Designing a minibinder against a CheY-like protein from Chryseolinea

Target sequence: MKQLTIMVVDDDPDDIDLFKDALSEVDNSCRLIVANDGRDALQQLRGSSLDPNIIFLDYNMPFMNGVRCLATLKEDPLFKNIPVVMHSTTLPEEDIAFCKGLGAKILVKQVVFASMIRELTKILSEVRSRESVFQPVNIR

Starting binder sequence: QKSLTEDSKKMFRLFLKYGNFDPKDLKLYARFFYRLYLEENGLSPEEAGFSKEEFAEQLEEFYKELAQ

Predicted starting complex, target first:
């Protein structure tokens, strides 16, 4: 059984702590990598032998950091196939269209902890089964 | 003329190349990229010197060029 490596990108320490707690309830064997913004995430990915199975990217970071991080990940041949989940509050229609257009899934931030566990269980089950959680990024 | 910048074009090319592009959503994409342009340049719509609708027309023309 493979240990999953999960990256969470979020500048709010309270949100990071909630994510850690929910993750440990879902699967305590996961390796968690924390980045505080998109630049930090990219530096960590480029500067080491990290190989995350999935990235949870907070849209509530300054808008440009989230947007540029997602675009940069999908541009890079090394990272473009890593599934990305945008972890956010409710988004405007155009933001949803943008994220989906780059093959990202959206997870609305859950108010109830049990709901967060349920959504993480579903997402991680899909990652483990090797089914695509996301639309494939087409090579042109 | 100060409308579609090279950064906006670069991001849009990436979007078309690697994304689940849906032509029915072209107006939504234009709304997103117009907001992105304003935020990148620290502009209000009044300061930009062109409208959201003018931006959408330029983006649609750019898409047609890439689709050839």
């Amino acid at each position: 059984m493979k240990q999953l490596t999960i990256m969470v990108v979020d500048d709010d320490p309270d949100d990071i702590d909630l994510f850690k707690d929910a993750l440990s309830e879902v699967d305590n064997s996961c390796r968690l990598i924390v980045a505080n913004d998109g630049r930090d995430a990219l530096q960590q990915l480029r500067g080491s032998s990290l190989d995350p199975n999935i990235i949870f990217l907070d849209y509530n970071m300054p808008f440009m950091n989230g947007v540029r991080c997602l675009a940069t990940l999908k541009e890079d041949p090394l990272f473009k196939n890593i599934p990305v989940v945008m972890h956010s509050t409710t988004l405007p229609e155009e933001d949803i269209a943008f994220c989906k257009g780059l093959g990202a899934k959206i997870l609305v931030k859950q108010v109830v902890f049990a709901s967060m566990i349920r959504e993480l269980t579903k997402i991680l089950s899909e990652v483990r089964s090797r089914e695509s959680v996301f639309q494939p990024v087409n090579i042109r | 003329q100060k409308s579609l910048t090279e950064d906006s074009k670069k991001m849009f090319r990436l979007f078309l190349k690697y994304g689940n592009f849906d032509p029915k959503d072209l107006k939504l994409y234009a709304r997103f990229f117009y907001r992105l342009y304003l935020e990148e340049n620290g502009l209000s719509p009044e300061e930009a010197g062109f409208s959201k609708e003018e931006f959408a027309e330029q983006l649609e023309e750019f898409y047609k060029e890439l689709a050839q």

The target is a CheY chemotaxis protein or CheY-like receiver domain. Its largely helical site combines a nonpolar patch (Met64, Val67, Ala71, Ala97, Phe98, Gly101, Leu102) with an acidic cluster (Glu93, Glu94, Asp95) and the charged Arg68 and Glu75. The 68-residue binder meets it with its first two helices and the loop between them.

All structures and effects on binding here are computed, not measured. Each trial makes replacements in the baseline, the best binder so far, which changes only where stated.

1. How does serine 8 to glycine alter the way the binder recognises the target? Predicted recognition worsens greatly. Ser8, in helix 1, has no lasting target contact, yet the variant cannot be placed reliably on the target. Contacts do not explain this; flexible glycine may destabilise the helix.

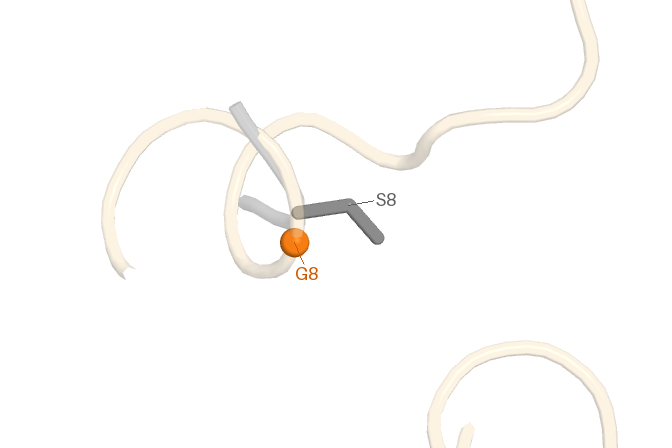
Serine 8 to glycine, with old side chains gray, new ones orange and target residues blue, though none is near enough to draw here. Dashes in these pictures mark polar contacts in a single prediction; only those that persist from model to model count as bonds in the text.

2. After tyrosine 18 to serine, how well does this binder bind? Better than before, by prediction. In helix 1, Tyr18 only grazes target Lys74, Lys80 and Gly101, whereas Ser18 hydrogen-bonds to the Gly101 backbone and rests against Leu102. A short side chain seems to position its hydroxyl better here. Ser18 joins the baseline.

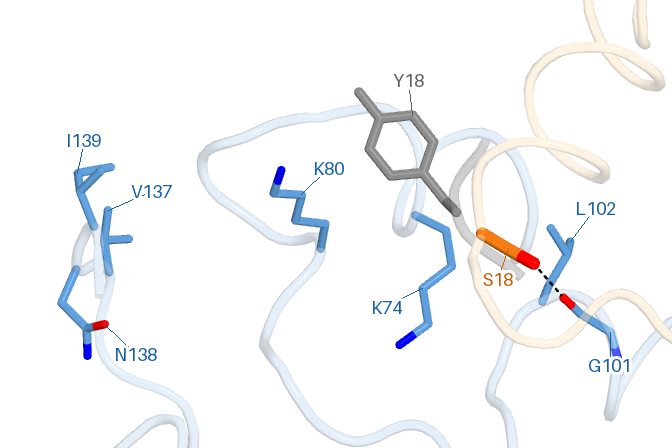
Tyrosine 18 to serine, near target Lys74, Lys80, Gly101 and Leu102.

3. Could aspartate 25 to serine, phenylalanine 32 to methionine and leucine 36 to asparagine weaken the interaction? Yes, severe weakening is predicted. In the baseline, the loop's Asp25 brushes target Ala97. In helix 2, Phe32 nestles among target Phe63, Val67, Engaging Glu94, Asp95 and Phe98 as well, and Leu36 covers Met64 and Val67. The variant has no dependable placement. Lost nonpolar packing is a plausible cause, but no single replacement can be blamed.

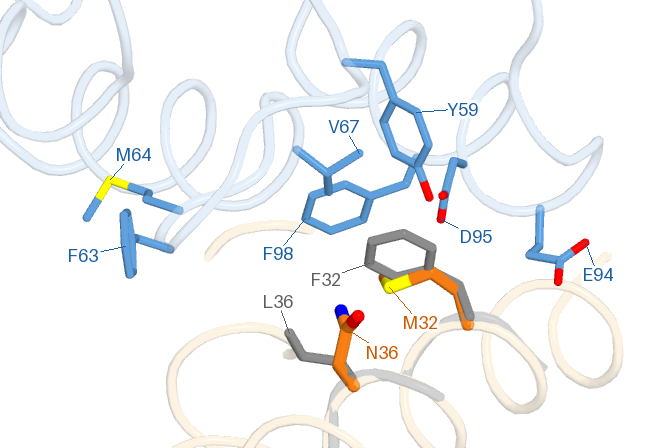
Phenylalanine 32 to methionine and leucine 36 to asparagine, near target Met64, Val67 and Phe98.

4. Is phenylalanine 15 to leucine deleterious to binding? No; it is predicted to be advantageous. Both side chains reach from helix 1 to target Phe98, Gly101 and Leu102, and binder Asp7 gains a salt bridge with target Arg68. The smaller leucine may let the helix settle better. Leu15 is carried forward.

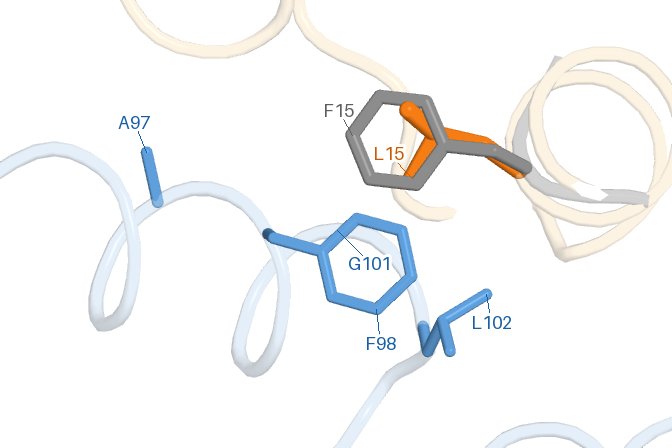
Phenylalanine 15 to leucine, near target Phe98, Gly101 and Leu102.

5. How does leucine 28 to aspartate alter recognition? Modelled recognition worsens. Leu28, in helix 2, lies against target Glu93, Glu94 and Ala97, while Asp28 loses the Glu93 contact. Shorter reach and a negative charge beside acidic residues may both contribute.

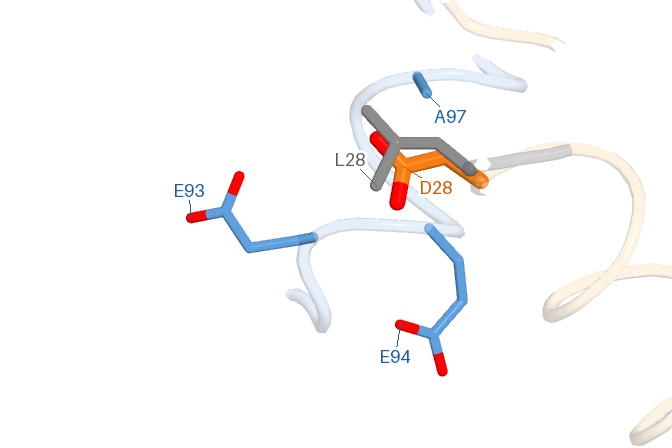
Leucine 28 to aspartate, near target Glu93, Glu94 and Ala97.

6. After leucine 15 to tryptophan, how well does this binder bind? Much less well, the prediction says. Trp15 touches target Gly101 but gives up Phe98 and Leu102. Binder Met11 and Asn20 also part from target Phe98 and Gly103, respectively. With leucine also ahead of phenylalanine, space here seems limited.

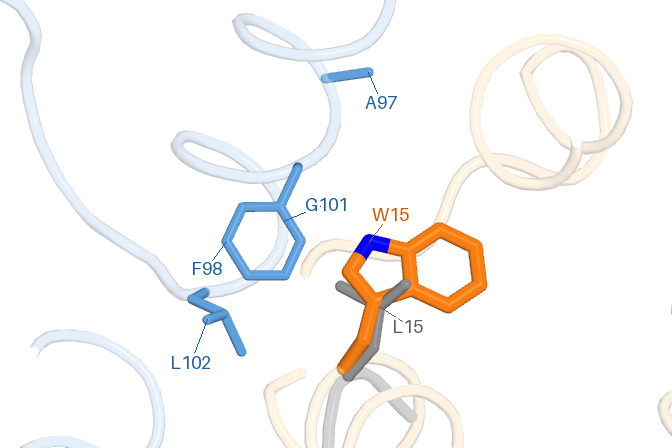
Leucine 15 to tryptophan, near target Phe98, Gly101 and Leu102.

7. Could leucine 28 to valine weaken the interaction? Yes, it is expected to. Val28 keeps target Glu94 and Ala97 but misses Glu93, while binder Asp25 and Tyr29 lose their respective contacts with target Ala97 and Phe98. Since uncharged valine also falls short, leucine's length probably matters.

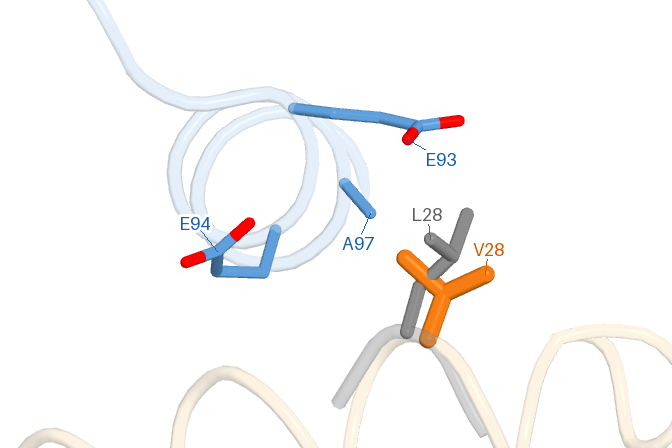
Leucine 28 to valine, near target Glu93, Glu94 and Ala97.

8. Are phenylalanine 32 to histidine, leucine 36 to glutamate and glutamate 40 to tyrosine deleterious together? Yes, computed binding suffers. His32 hydrogen-bonds to target Asp95 but loses Val67. The salt bridge with target Arg68 passes from Glu40 to Glu36, Tyr40 finds no lasting partner, and binder Met11 leaves target Phe98. The new polar contacts apparently fail to repay the lost packing, though the individual effects are unresolved.

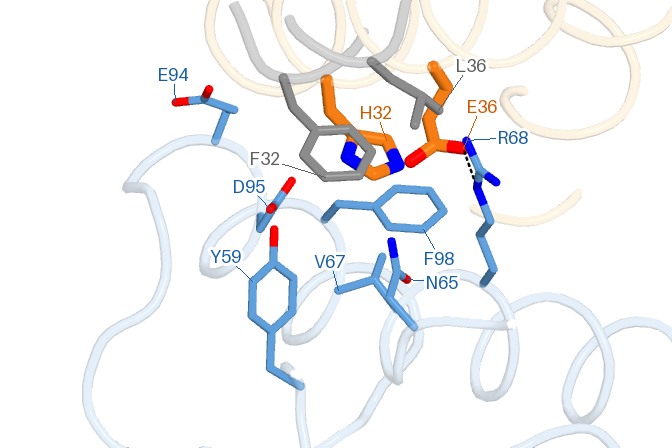
Phenylalanine 32 to histidine and leucine 36 to glutamate, near target Val67, Arg68, Asp95 and Phe98.

9. How does leucine 14 to arginine alter recognition? It is predicted to worsen. Leu14, in helix 1, touches target Ala71, Lys74, Glu75 and Leu102. Arg14 adds a salt bridge with Glu75 but loses Lys74 and Leu102, suggesting that nonpolar character is worth more here than a charge pair.

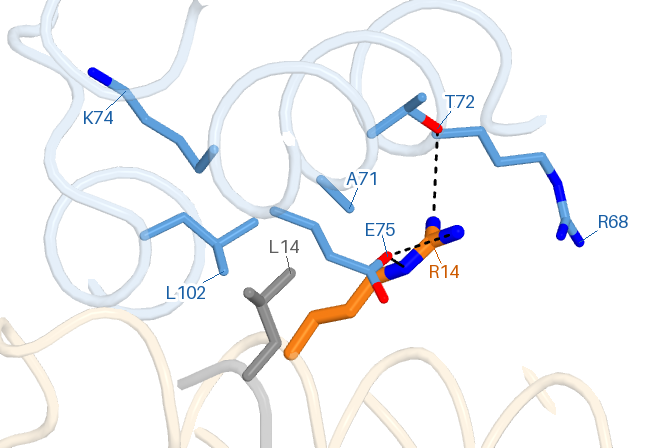
Leucine 14 to arginine, near target Ala71, Lys74, Glu75 and Leu102.

10. After leucine 15 to glycine, arginine 31 to methionine and phenylalanine 32 to glutamate, how well does this binder bind? Predicted binding is far poorer. No reliable complex emerges. The replacements remove Leu15 and Phe32 from around target Phe98, along with the charge that pairs Arg31 with target Glu93 and Glu94. Any of these losses could be responsible.

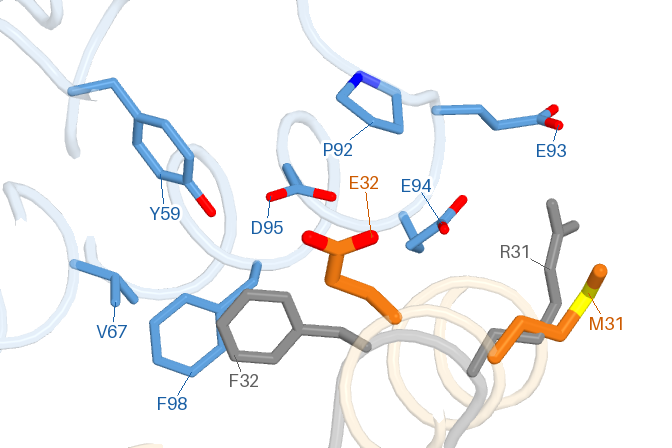
Arginine 31 to methionine and phenylalanine 32 to glutamate, overlaid on the baseline's pose near target Glu93, Glu94 and Phe98.

11. Could glutamate 40 to asparagine weaken the interaction? Unlikely; it is expected to stay similar. Glu40, in helix 2, forms a salt bridge with target Arg68, which Asn40 merely brushes. That bridge seems dispensable, perhaps because water competes for the charges.

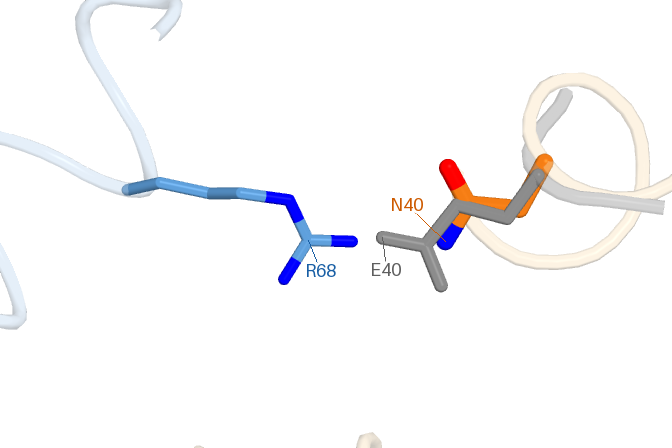
Glutamate 40 to asparagine, near target Arg68.

12. Is aspartate 7 to tyrosine deleterious to binding? Yes, according to the prediction. In helix 1, Tyr7 leans on target Arg68 and hydrogen-bonds to it, replacing Asp7's salt bridge. A complementary charge appears more useful at this position.

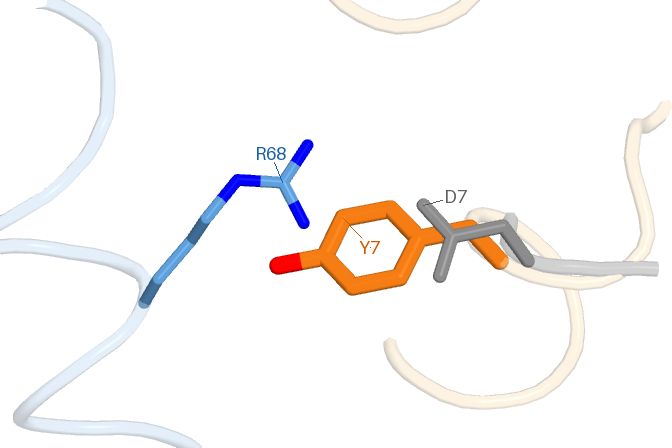
Aspartate 7 to tyrosine, near target Arg68.

13. How does serine 18 to leucine alter recognition? Modelled recognition worsens sharply. Leu18 touches target Lys74 and Leu102, but its side chain cannot hydrogen-bond to the Gly101 backbone, and binder Asn20 loses target Gly103. Like the comparison with tyrosine, this points to a need for a small hydrogen-bond donor.

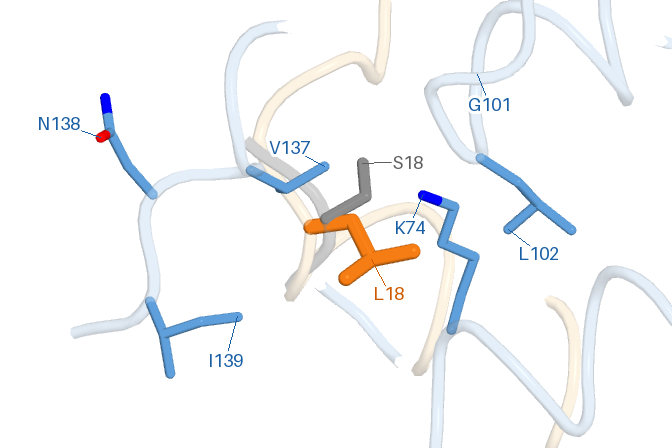
Serine 18 to leucine, near target Lys74, Gly101 and Leu102.

14. After glutamine 1 to serine, leucine 14 to isoleucine and asparagine 20 to tyrosine, how well does this binder bind? It is predicted to bind better. Neither residue at position 1 holds a target contact. Ile14 retains target Ala71 and Glu75 but drops Lys74 and Leu102. In the loop, Tyr20 adds target Leu102 to Asn20's contacts with Gly101 and Gly103. A flat ring may suit this glycine-rich surface, but its contribution is not isolated. All three replacements enter the baseline.

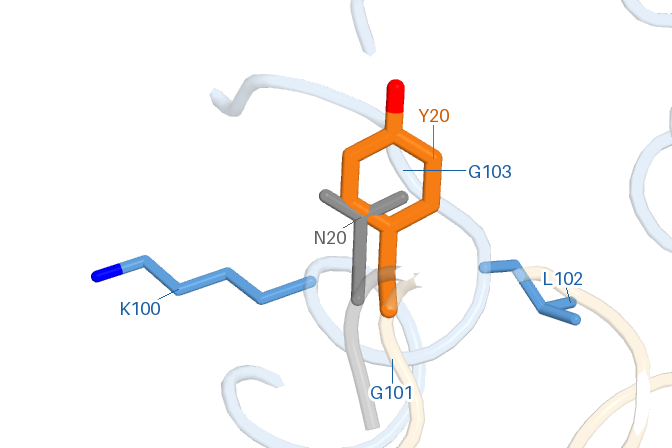
Asparagine 20 to tyrosine, near target Gly101, Leu102 and Gly103.

15. Could lysine 10 to arginine, aspartate 25 to asparagine and leucine 28 to aspartate weaken the interaction? Yes, weaker binding is predicted. Arg10 preserves Lys10's salt bridge with target Glu75, and Asn25 touches target Ala97 more lightly than Asp25. Asp28 trades packing against target Glu93 for a close approach of like charges. It is the likeliest cause, having been unfavorable alone in trial 5.

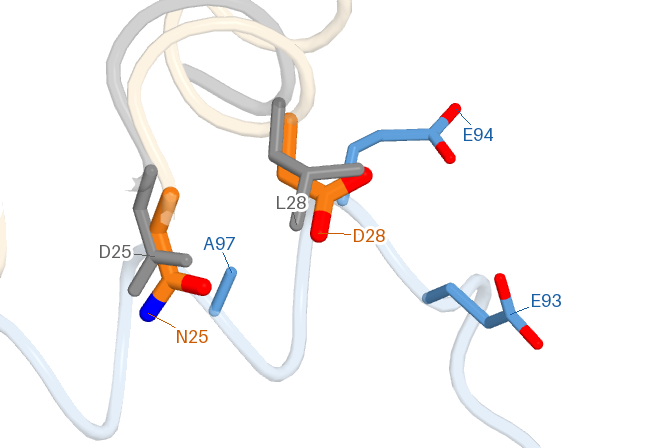
Aspartate 25 to asparagine and leucine 28 to aspartate, near target Glu93, Glu94 and Ala97.

16. Is aspartate 25 to asparagine alone deleterious? No, its computed effect is about neutral. Both similarly sized residues rest on target Ala97, so charge seems unimportant here. This strengthens the suspicion of Asp28 in the previous trial.

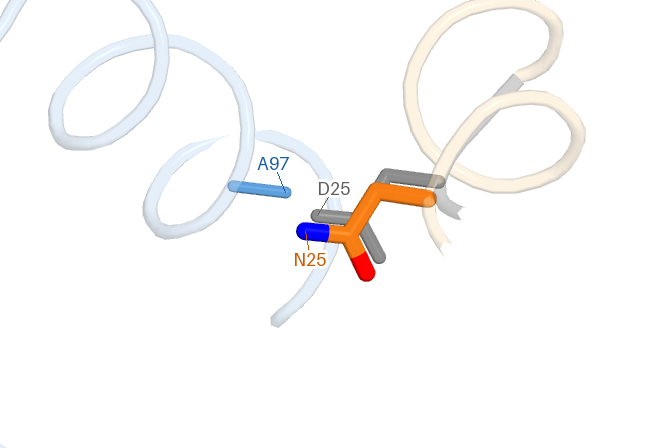
Aspartate 25 to asparagine, near target Ala97.

17. How does tyrosine 34 to tryptophan alter recognition? Predicted recognition is essentially unchanged. Although the position lies in helix 2, neither ring keeps contact with the target, which probably explains the tolerance.

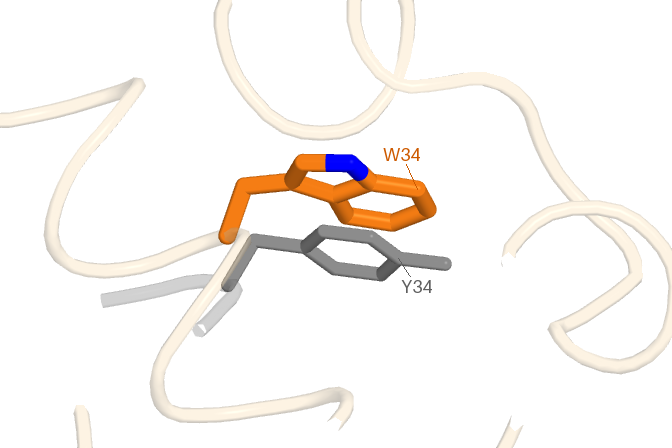
Tyrosine 34 to tryptophan, with no target residue near enough to draw.

18. After methionine 11 to leucine, leucine 36 to valine and alanine 56 to lysine, how well does this binder bind? Far less well, as modelled. In the baseline, Met11 skims target Val67, Ala71 and Phe98, Leu36 meets target Met64, and Ala56, in helix 3, has no regular partner. The variant cannot be positioned with confidence, and these modest contacts do not reveal which replacement is responsible.

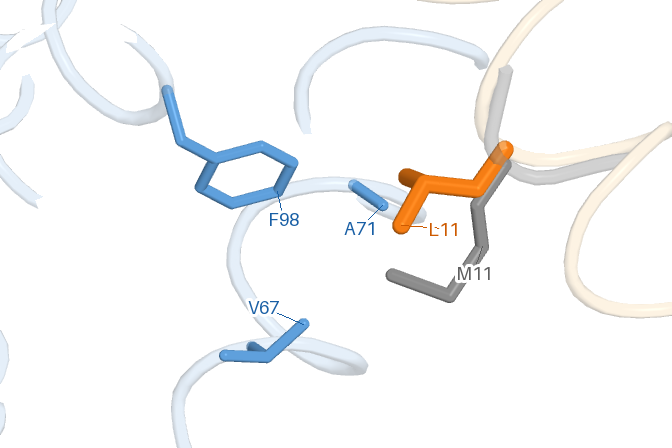
Methionine 11 to leucine, overlaid on the baseline's pose near target Val67, Ala71 and Phe98.

The best design comes from trial 14 and differs from the start at Ser1, Ile14, Leu15, Ser18 and Tyr20. Its interface is confidently modelled, and its predicted binding is far better than the starting binder's.

Final sequence: SKSLTEDSKKMFRILLKSGYFDPKDLKLYARFFYRLYLEENGLSPEEAGFSKEEFAEQLEEFYKELAQ

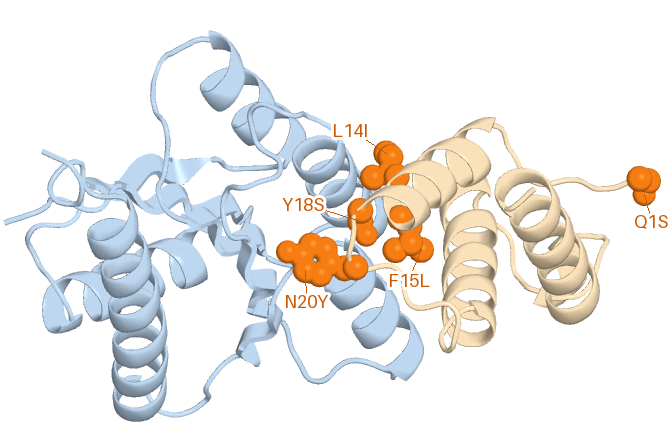
The final complex, with the target pale blue, the binder pale orange and side chains that differ from the start as orange spheres.

The predictions favor a close fit around target Gly101 and Leu102, using a medium nonpolar side chain at binder position 15 and a small hydrogen-bond donor at 18. Binder Ile14 and Tyr20 are supported only as part of a combination. In helix 2, they favor keeping Leu28 against target Glu93, Glu94 and Ala97. Binder Tyr29, Phe32 and Phe33 surround target Phe98, and Leu36 covers target Met64, though none of these binder residues is tested alone. Complementary charges complete the modelled interface: binder Arg31 and Arg35 face the acidic cluster, and Lys10 pairs with target Glu75.

The predictions disfavor tyrosine at binder position 7, glycine at 8, arginine at 14, large rings at 15, bulk at 18, and short or acidic residues at 28. Positions 25, 34 and 40 appear more forgiving.